Engineer: The site on this Brevundimonas PAS domain-containing protein includes a strand edge, with backbone groups to satisfy amid both greasy and charged side chains. How does a 73-residue minibinder meet that mixture?

The target is: MFHTETTRLIETWSALPGASRIPDRRDLDALSLGPLVTRLFLLDYRPQASRIRLAGDWIEALHGRPLSGHAWRDLWDHASLPLVESALAQCLQEIRPVILTGDCPRLPGGIEMPLVPLRGPSSRADRIVGLYRPRGFGQPVSRPPTRLSAHASLAVGEPPRARPQLIALQGRRVA

The starting binder, our first baseline, is: MKTLYVNKNPKFKIELTEDEDGRVQVTIRIGGMVARATRKEDALRQLELAKSFGYDVPEEAVEAVKEAIKKLD

Computed backbone of the complex, before any changes:
Amino acid sequence: MFHTETTRLIETWSALPGASRIPDRRDLDALSLGPLVTRLFLLDYRPQASRIRLAGDWIEALHGRPLSGHAWRDLWDHASLPLVESALAQCLQEIRPVILTGDCPRLPGGIEMPLVPLRGPSSRADRIVGLYRPRGFGQPVSRPPTRLSAHASLAVGEPPRARPQLIALQGRRVA
Amino acid sequence: MKTLYVNKNPKFKIELTEDEDGRVQVTIRIGGMVARATRKEDALRQLELAKSFGYDVPEEAVEAVKEAIKKLD
Repeated sequence: MFHTETTRLIETWSALPGASRIPDRRDLDALSLGPLVTRLFLLDYRPQASRIRLAGDWIEALHGRPLSGHAWRDLWDHASLPLVESALAQCLQEIRPVILTGDCPRLPGGIEMPLVPLRGPSSRADRIVGLYRPRGFGQPVSRPPTRLSAHASLAVGEPPRARPQLIALQGRRVA
Repeated sequence: MKTLYVNKNPKFKIELTEDEDGRVQVTIRIGGMVARATRKEDALRQLELAKSFGYDVPEEAVEAVKEAIKKLD
């Protein structure tokens, strides 16, 4: 069972205008997520080269440094990068939430990380909002900041169908 | 990526792949659900999590995943 905060981010995203198409980043009101804000981050997506645009204070404290403008890949151990990059790509290409599951030495019990896709200012699918949701209770343990590791992902919902008008007339499903 | 194992039928597809460093990943597709895992316990846990999102996970798919992850041993 995923944590209710994980499902809350996904439900908030699903309720945005145009969820069957990619919602606009500006329509996601972070204040409506209340206390989650300190554990949210925003990525500028580029294949293999995503950058952290914003990260909440809790996340920066977890990693022991400011994160704005830094490379997303630097947060992860090297072995996790293929899985993590696949999750970002799937999230944007299929326009659907993806939940990463992983570990952090400072977070006994591991971490859930729901990711939701958004349209940036250029109207391209090039933004991702994510949440750090620790699976355990309590404060992070006192030890030096270390990289995250990822060991699973789950894409939820149905990918939107391609919608050029001619394709929509076909009504085809892939099984 | 090197494909180590494929079990595909109309109800599901299970694929094991190995990267250049020898690390193995399973990819499980059941209808619209897609799960990936790099550890045996996580592969099975993803199926349980998918059920909690309302996906129909056939018992046949669970057994196929168990068989697929054995073949690396």

Analyst: Its mutations offer clues. Every structure and binding effect here is a computed prediction, not an experimental finding.

Engineer: Does Q25F+T38A+R45L leave affinity intact?

Analyst: No, predicted affinity drops. Binder A38 keeps the backbone pairing with target H151 but loses threonine's additional hydrogen bond, a plausible cost. Binder F25 only grazes target P82, and L45 removes a positive charge near target R135 without finding a partner.

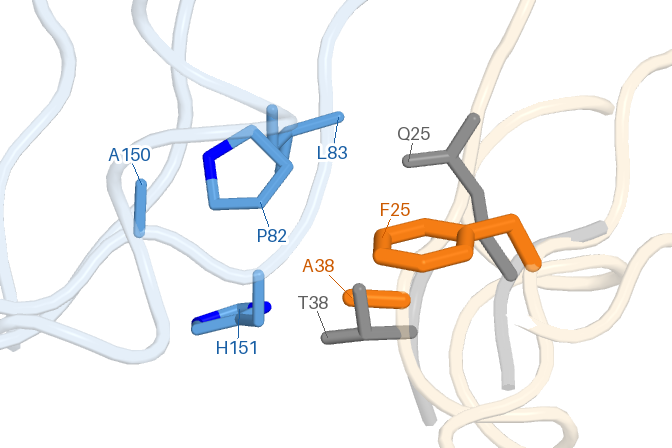
T38A and Q25F near target P82, L83, A150 and H151, with old side chains gray, new ones orange and target residues blue. In every panel, a dashed line is a polar contact in that particular model; only those that persist from model to model count as bonds in the text.

Engineer: Does G32D+D42N+Y55R bind more tightly than the baseline?

Analyst: No, far less tightly in the prediction. Binder D32 gains a salt bridge to target R161 but sits near the acidic E158. Binder R55 gives up packing against target V156 and approaches the basic R96. Lost packing and repulsion may both contribute.

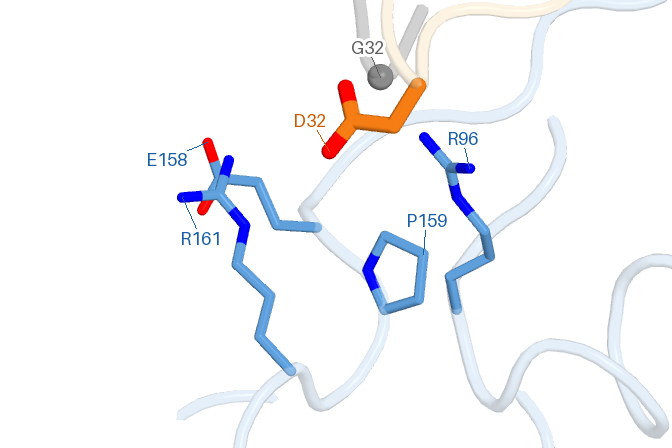
G32D beside target R96, E158, P159 and R161.

Engineer: Does R23W+L49A+A50F make the binder less effective?

Analyst: Yes, it is predicted to be far less effective. Binder W23 still meets target A79 and F50 presses against target L154, but A49 no longer reaches target M1, and binder Y55 loses its bond to target G157. Redistributing bulk along the binder's helix may disturb its seating.

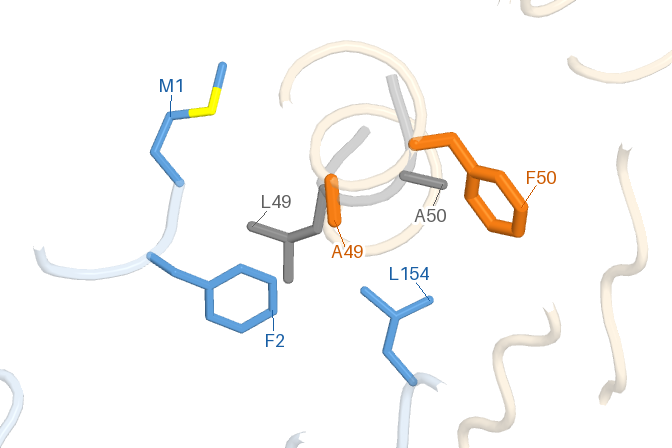
L49A and A50F with target M1, F2 and L154.

Engineer: Has R23N+G32D+R45K improved binding over the baseline?

Analyst: No, computed binding is on a par. Binder N23 loosens contact with target A79, K45 remains a positive charge near target R135, and D32 keeps the backbone bond to target R96. So G32D alone probably doesn't explain the earlier large drop.

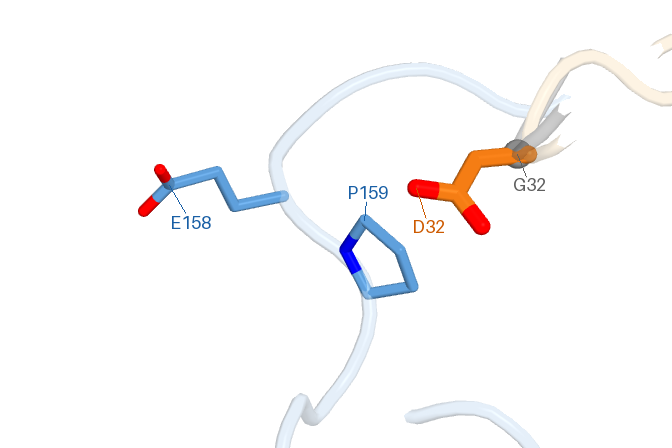
G32D next to target E158 and P159.

Engineer: Does affinity survive R23Y+Q25L+F53Y?

Analyst: Yes, predicted affinity is intact, and the starting binder remains the baseline. Binder Y23 and L25 contact much what their predecessors do. Y53 loses target I10 and I99, perhaps offset by binder T38 settling against target L83 and H151.

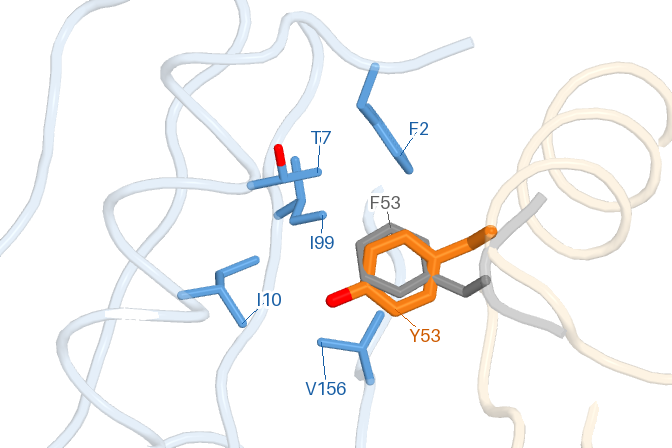
F53Y among target F2, T7, I10, I99 and V156.

Engineer: Does G32T+R45Y bind more tightly?

Analyst: Yes, more tightly as modelled, and it becomes the baseline. Where arginine faces a like charge, binder Y45 lies against target H3, T101 and R135 and hydrogen-bonds to H3 and E112. Binder T32 adds a bond to target E158 and packing with E158 and P159. A neutral, polar ring seems suited to that charged patch, though either mutation could supply the gain.

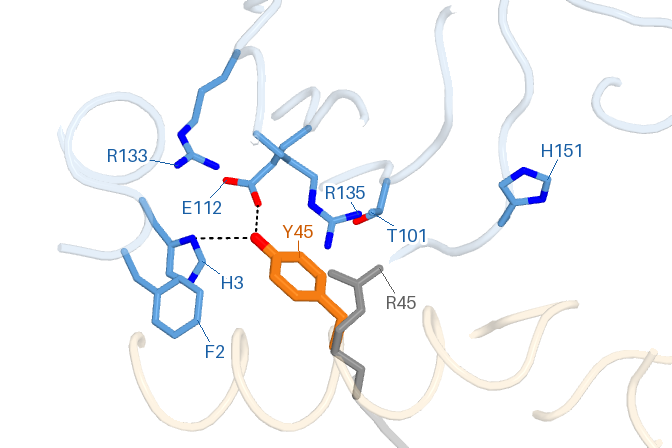
R45Y amid target H3, T101, E112 and R135.

Engineer: Does R36Y+Y45F render this baseline less effective?

Analyst: Yes, predicted binding is weaker. Without the hydroxyl, binder F45 loses the bonds to target H3 and E112, keeping only contact with R135. Binder Y36 retains backbone pairing with target S153 but loses the bond to Q90. Either loss could matter.

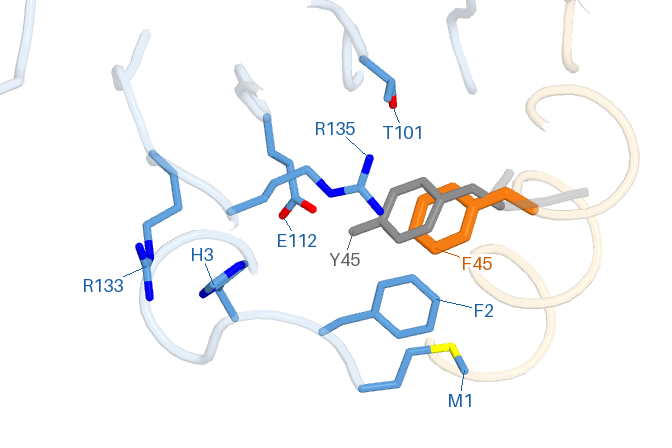
Y45F with target H3, T101, E112 and R135.

Engineer: Is binding improved with T38K+R39H+Y45P?

Analyst: No, computed binding declines sharply. Binder K38 still pairs with target H151, but H39 loses the salt bridge to target D103, and P45 retains none of tyrosine's contacts. Proline may also distort the binder's helix.

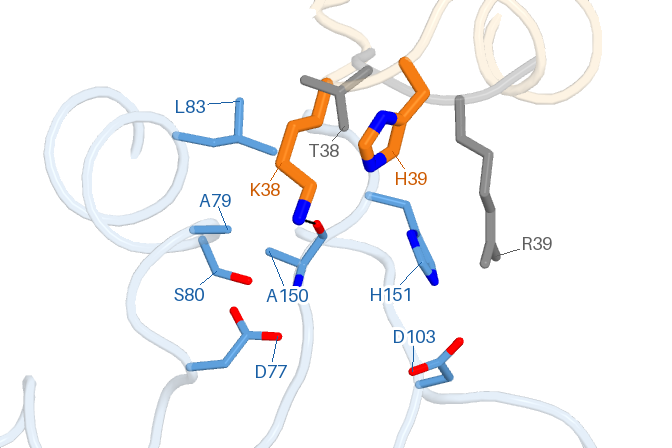
T38K and R39H near target D103, A150 and H151.

Engineer: Does R36F+R39K+Y55A leave affinity intact?

Analyst: Yes, expected affinity is about the same, so the baseline stays. Binder K39 preserves the salt bridge to target D103, while F36 loses target Q90 and A55 loses target V156 and G157. Those lost contacts look dispensable here, which points toward Y45F as the cost in R36Y+Y45F.

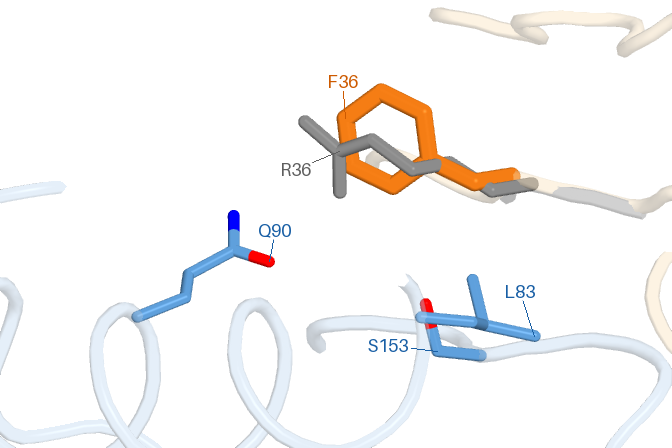
R36F beside target L83, Q90 and S153.

Engineer: Does the R39K+A50R+F53L candidate bind more tightly?

Analyst: No, it is predicted to bind far less tightly. Binder F53 nestles against target T6, I10, I99 and V156, whereas leucine only skims that largely greasy patch. Binder R50 brings a charge beside target L154, and K39 lacks the bridge to target D103 here. A poorer hydrophobic fit is a likely cause.

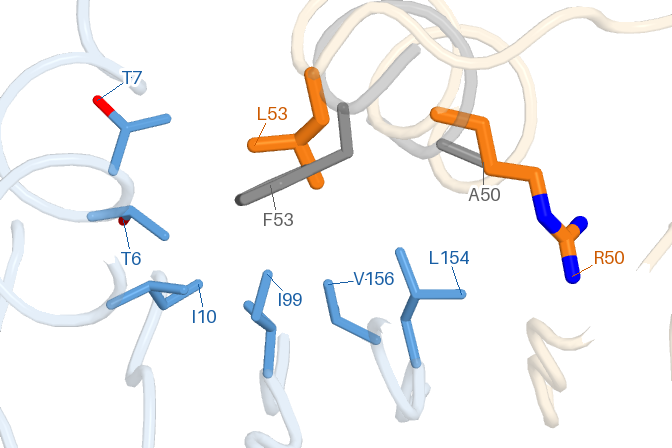
F53L and A50R facing target I10, I99, L154 and V156.

Engineer: Does T32A+A37W make the binder less effective?

Analyst: Yes, far less effective, by prediction. Binder A32 loses the hydrogen bond to target E158. W37 still meets target A152, but binder Y45 stops packing against target H3 and T101, suggesting that tryptophan's bulk shifts the helix.

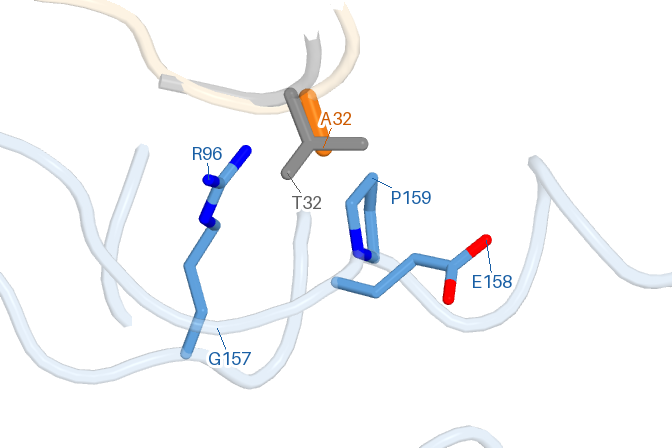
T32A near target R96, G157, E158 and P159.

Engineer: Does T38I+Q46M improve on the baseline?

Analyst: No, modelled binding is on a par, and neither mutation is kept. Both trade a hydrogen bond for packing, binder I38 at target H151 and binder M46 at target T101. The backbone pairing with H151 persists.

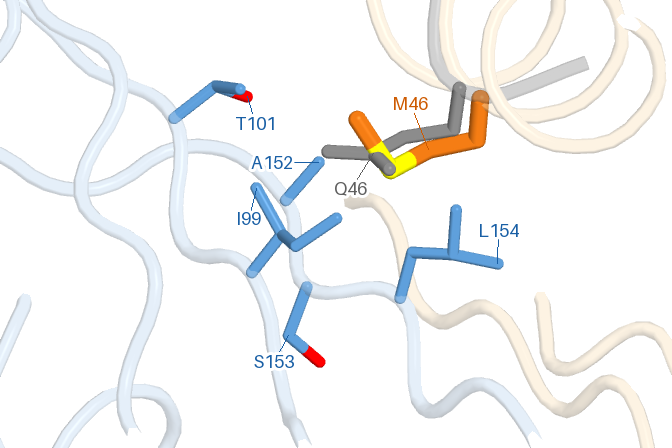
Q46M among target I99, T101, A152, S153 and L154.

Engineer: Is affinity intact with Y45V+A50V?

Analyst: No, predicted affinity drops steeply. Binder V45 makes no lasting target contact, and V50 touches target L154 less than alanine does. Valine's branching also suits helices poorly, which may compound the loss of tyrosine.

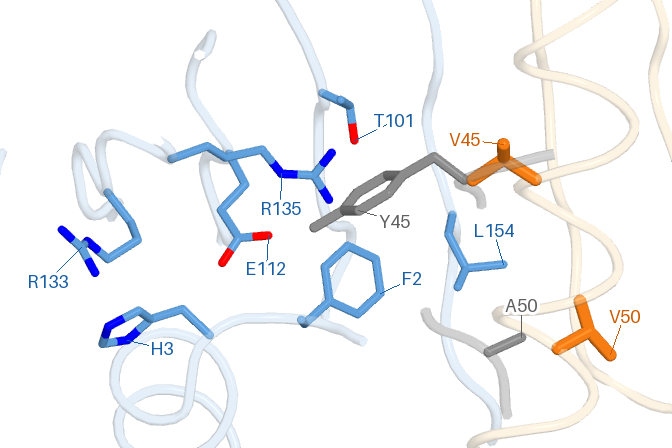
Y45V and A50V with target H3, E112, R135 and L154.

Engineer: Does A37D+Y45F+F53P bind more tightly?

Analyst: No, far less tightly as computed. No reliable bound arrangement emerges, so contacts can't explain it. Chemically, the candidate puts a charge where the binder meets target A152, removes tyrosine's hydroxyl and places proline in a helix.

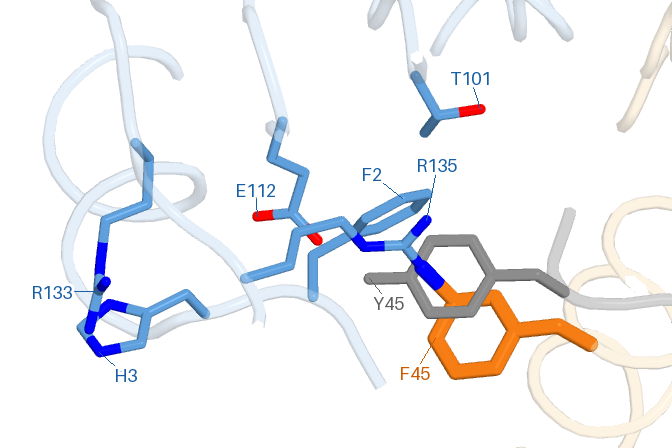
Y45F shown with target H3, T101, E112 and R135.

Engineer: Does Y45W+A50T+F53V render the binder less effective?

Analyst: Yes, predicted binding is far weaker. Binder W45 rests against target R135 without tyrosine's hydrogen bonds, T50 only brushes target L154, and V53 meets target F2 instead of the patch around I10 and I99. All three could contribute.

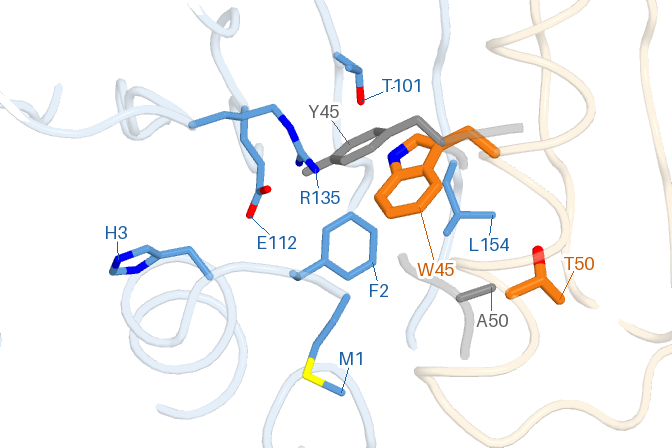
Y45W and A50T near target H3, E112, R135 and L154.

Engineer: Has R23K+M33A+R39K improved binding?

Analyst: Yes, computed binding improves, making this the baseline. Binder K23 gains a hydrogen bond to the backbone of target A79, although A33 loses packing with target L154 and K39 lacks the bridge to target D103. Elsewhere, binder T32 switches its bond from target E158 to G157, and binder D42 and Q46 gain bonds to target T101 and I99, respectively. The gain may reflect a general resettling, with no single mutation isolated.

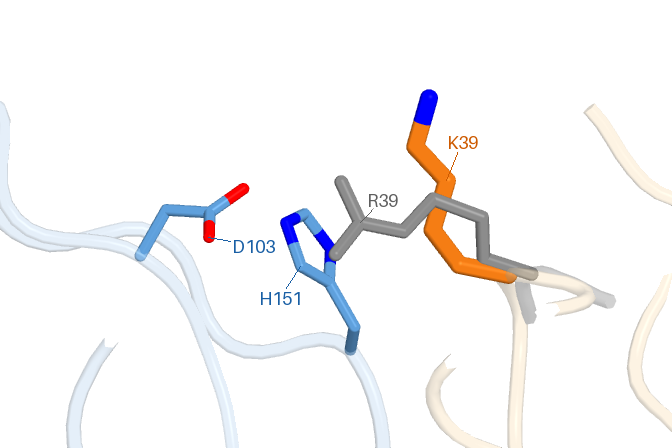
R39K beside target D103 and H151.

Engineer: Does I14V+V34I+Q46M leave affinity intact?

Analyst: Predicted affinity actually increases, and these mutations are kept. Binder V14 has no stable target contact, I34 retains backbone pairing with target A155, and M46 gives up glutamine's hydrogen bonds while lying against target T101, A152, S153 and L154. Binder F53 also gains target T7. The contacts don't clearly explain the gain, especially as T38I+Q46M is neutral.

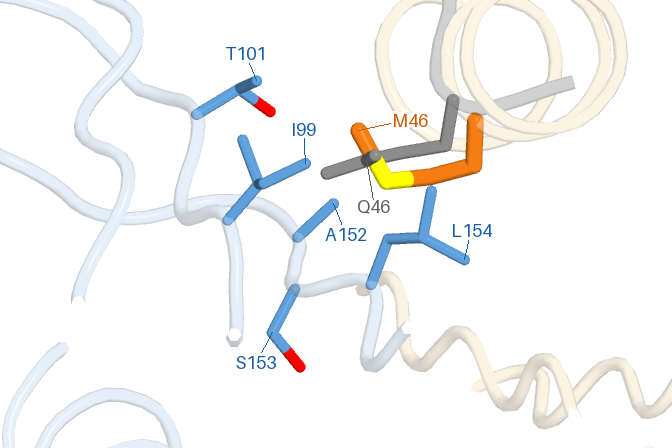
Q46M with target I99, T101, A152, S153 and L154.

Engineer: Which candidate is best overall?

Analyst: That last one, predicted to bind far better than the start. It carries I14V+R23K+G32T+M33A+V34I+R39K+R45Y+Q46M.

Its sequence is: MKTLYVNKNPKFKVELTEDEDGKVQVTIRIGTAIARATKKEDALYMLELAKSFGYDVPEEAVEAVKEAIKKLD

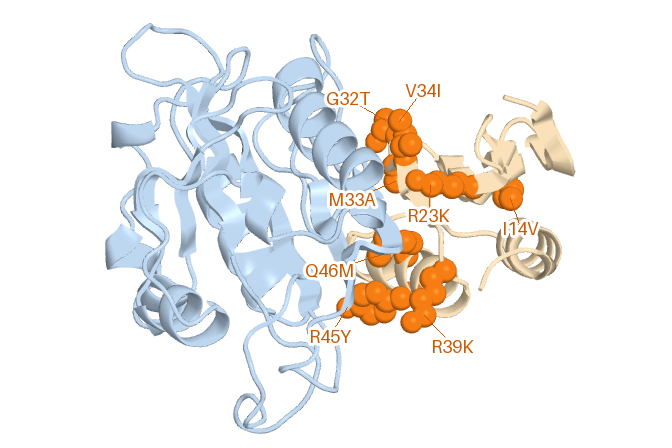
The final complex, with the target pale blue, the binder pale orange and side chains that differ from the start as orange spheres.

Engineer: What does this target want from a binder?

Analyst: The predictions favor a paired strand backed by a closely fitting helix. Binder positions 34, 36 and 38 bond through their backbones to target A155, S153 and H151, and tolerate some side-chain variety. On the binder's helix, they favor tyrosine at 45, offering a ring to target R135 and a hydroxyl to E112. At binder 53 they favor an aromatic ring, with phenylalanine covering target I10, I99 and V156. Binder M46 and L49 add packing around target L154. At the edges, threonine suits binder 32, near target G157 and E158, and a positive side chain suits binder 39, near target D103.

The predictions disfavor replacing binder Y45, enlarging the alanines at 37 and 50, putting smaller residues at 53, adding proline to the helix and placing positive charges beside target R96 or R135. Because every candidate combines mutations, each of these preferences remains an inference.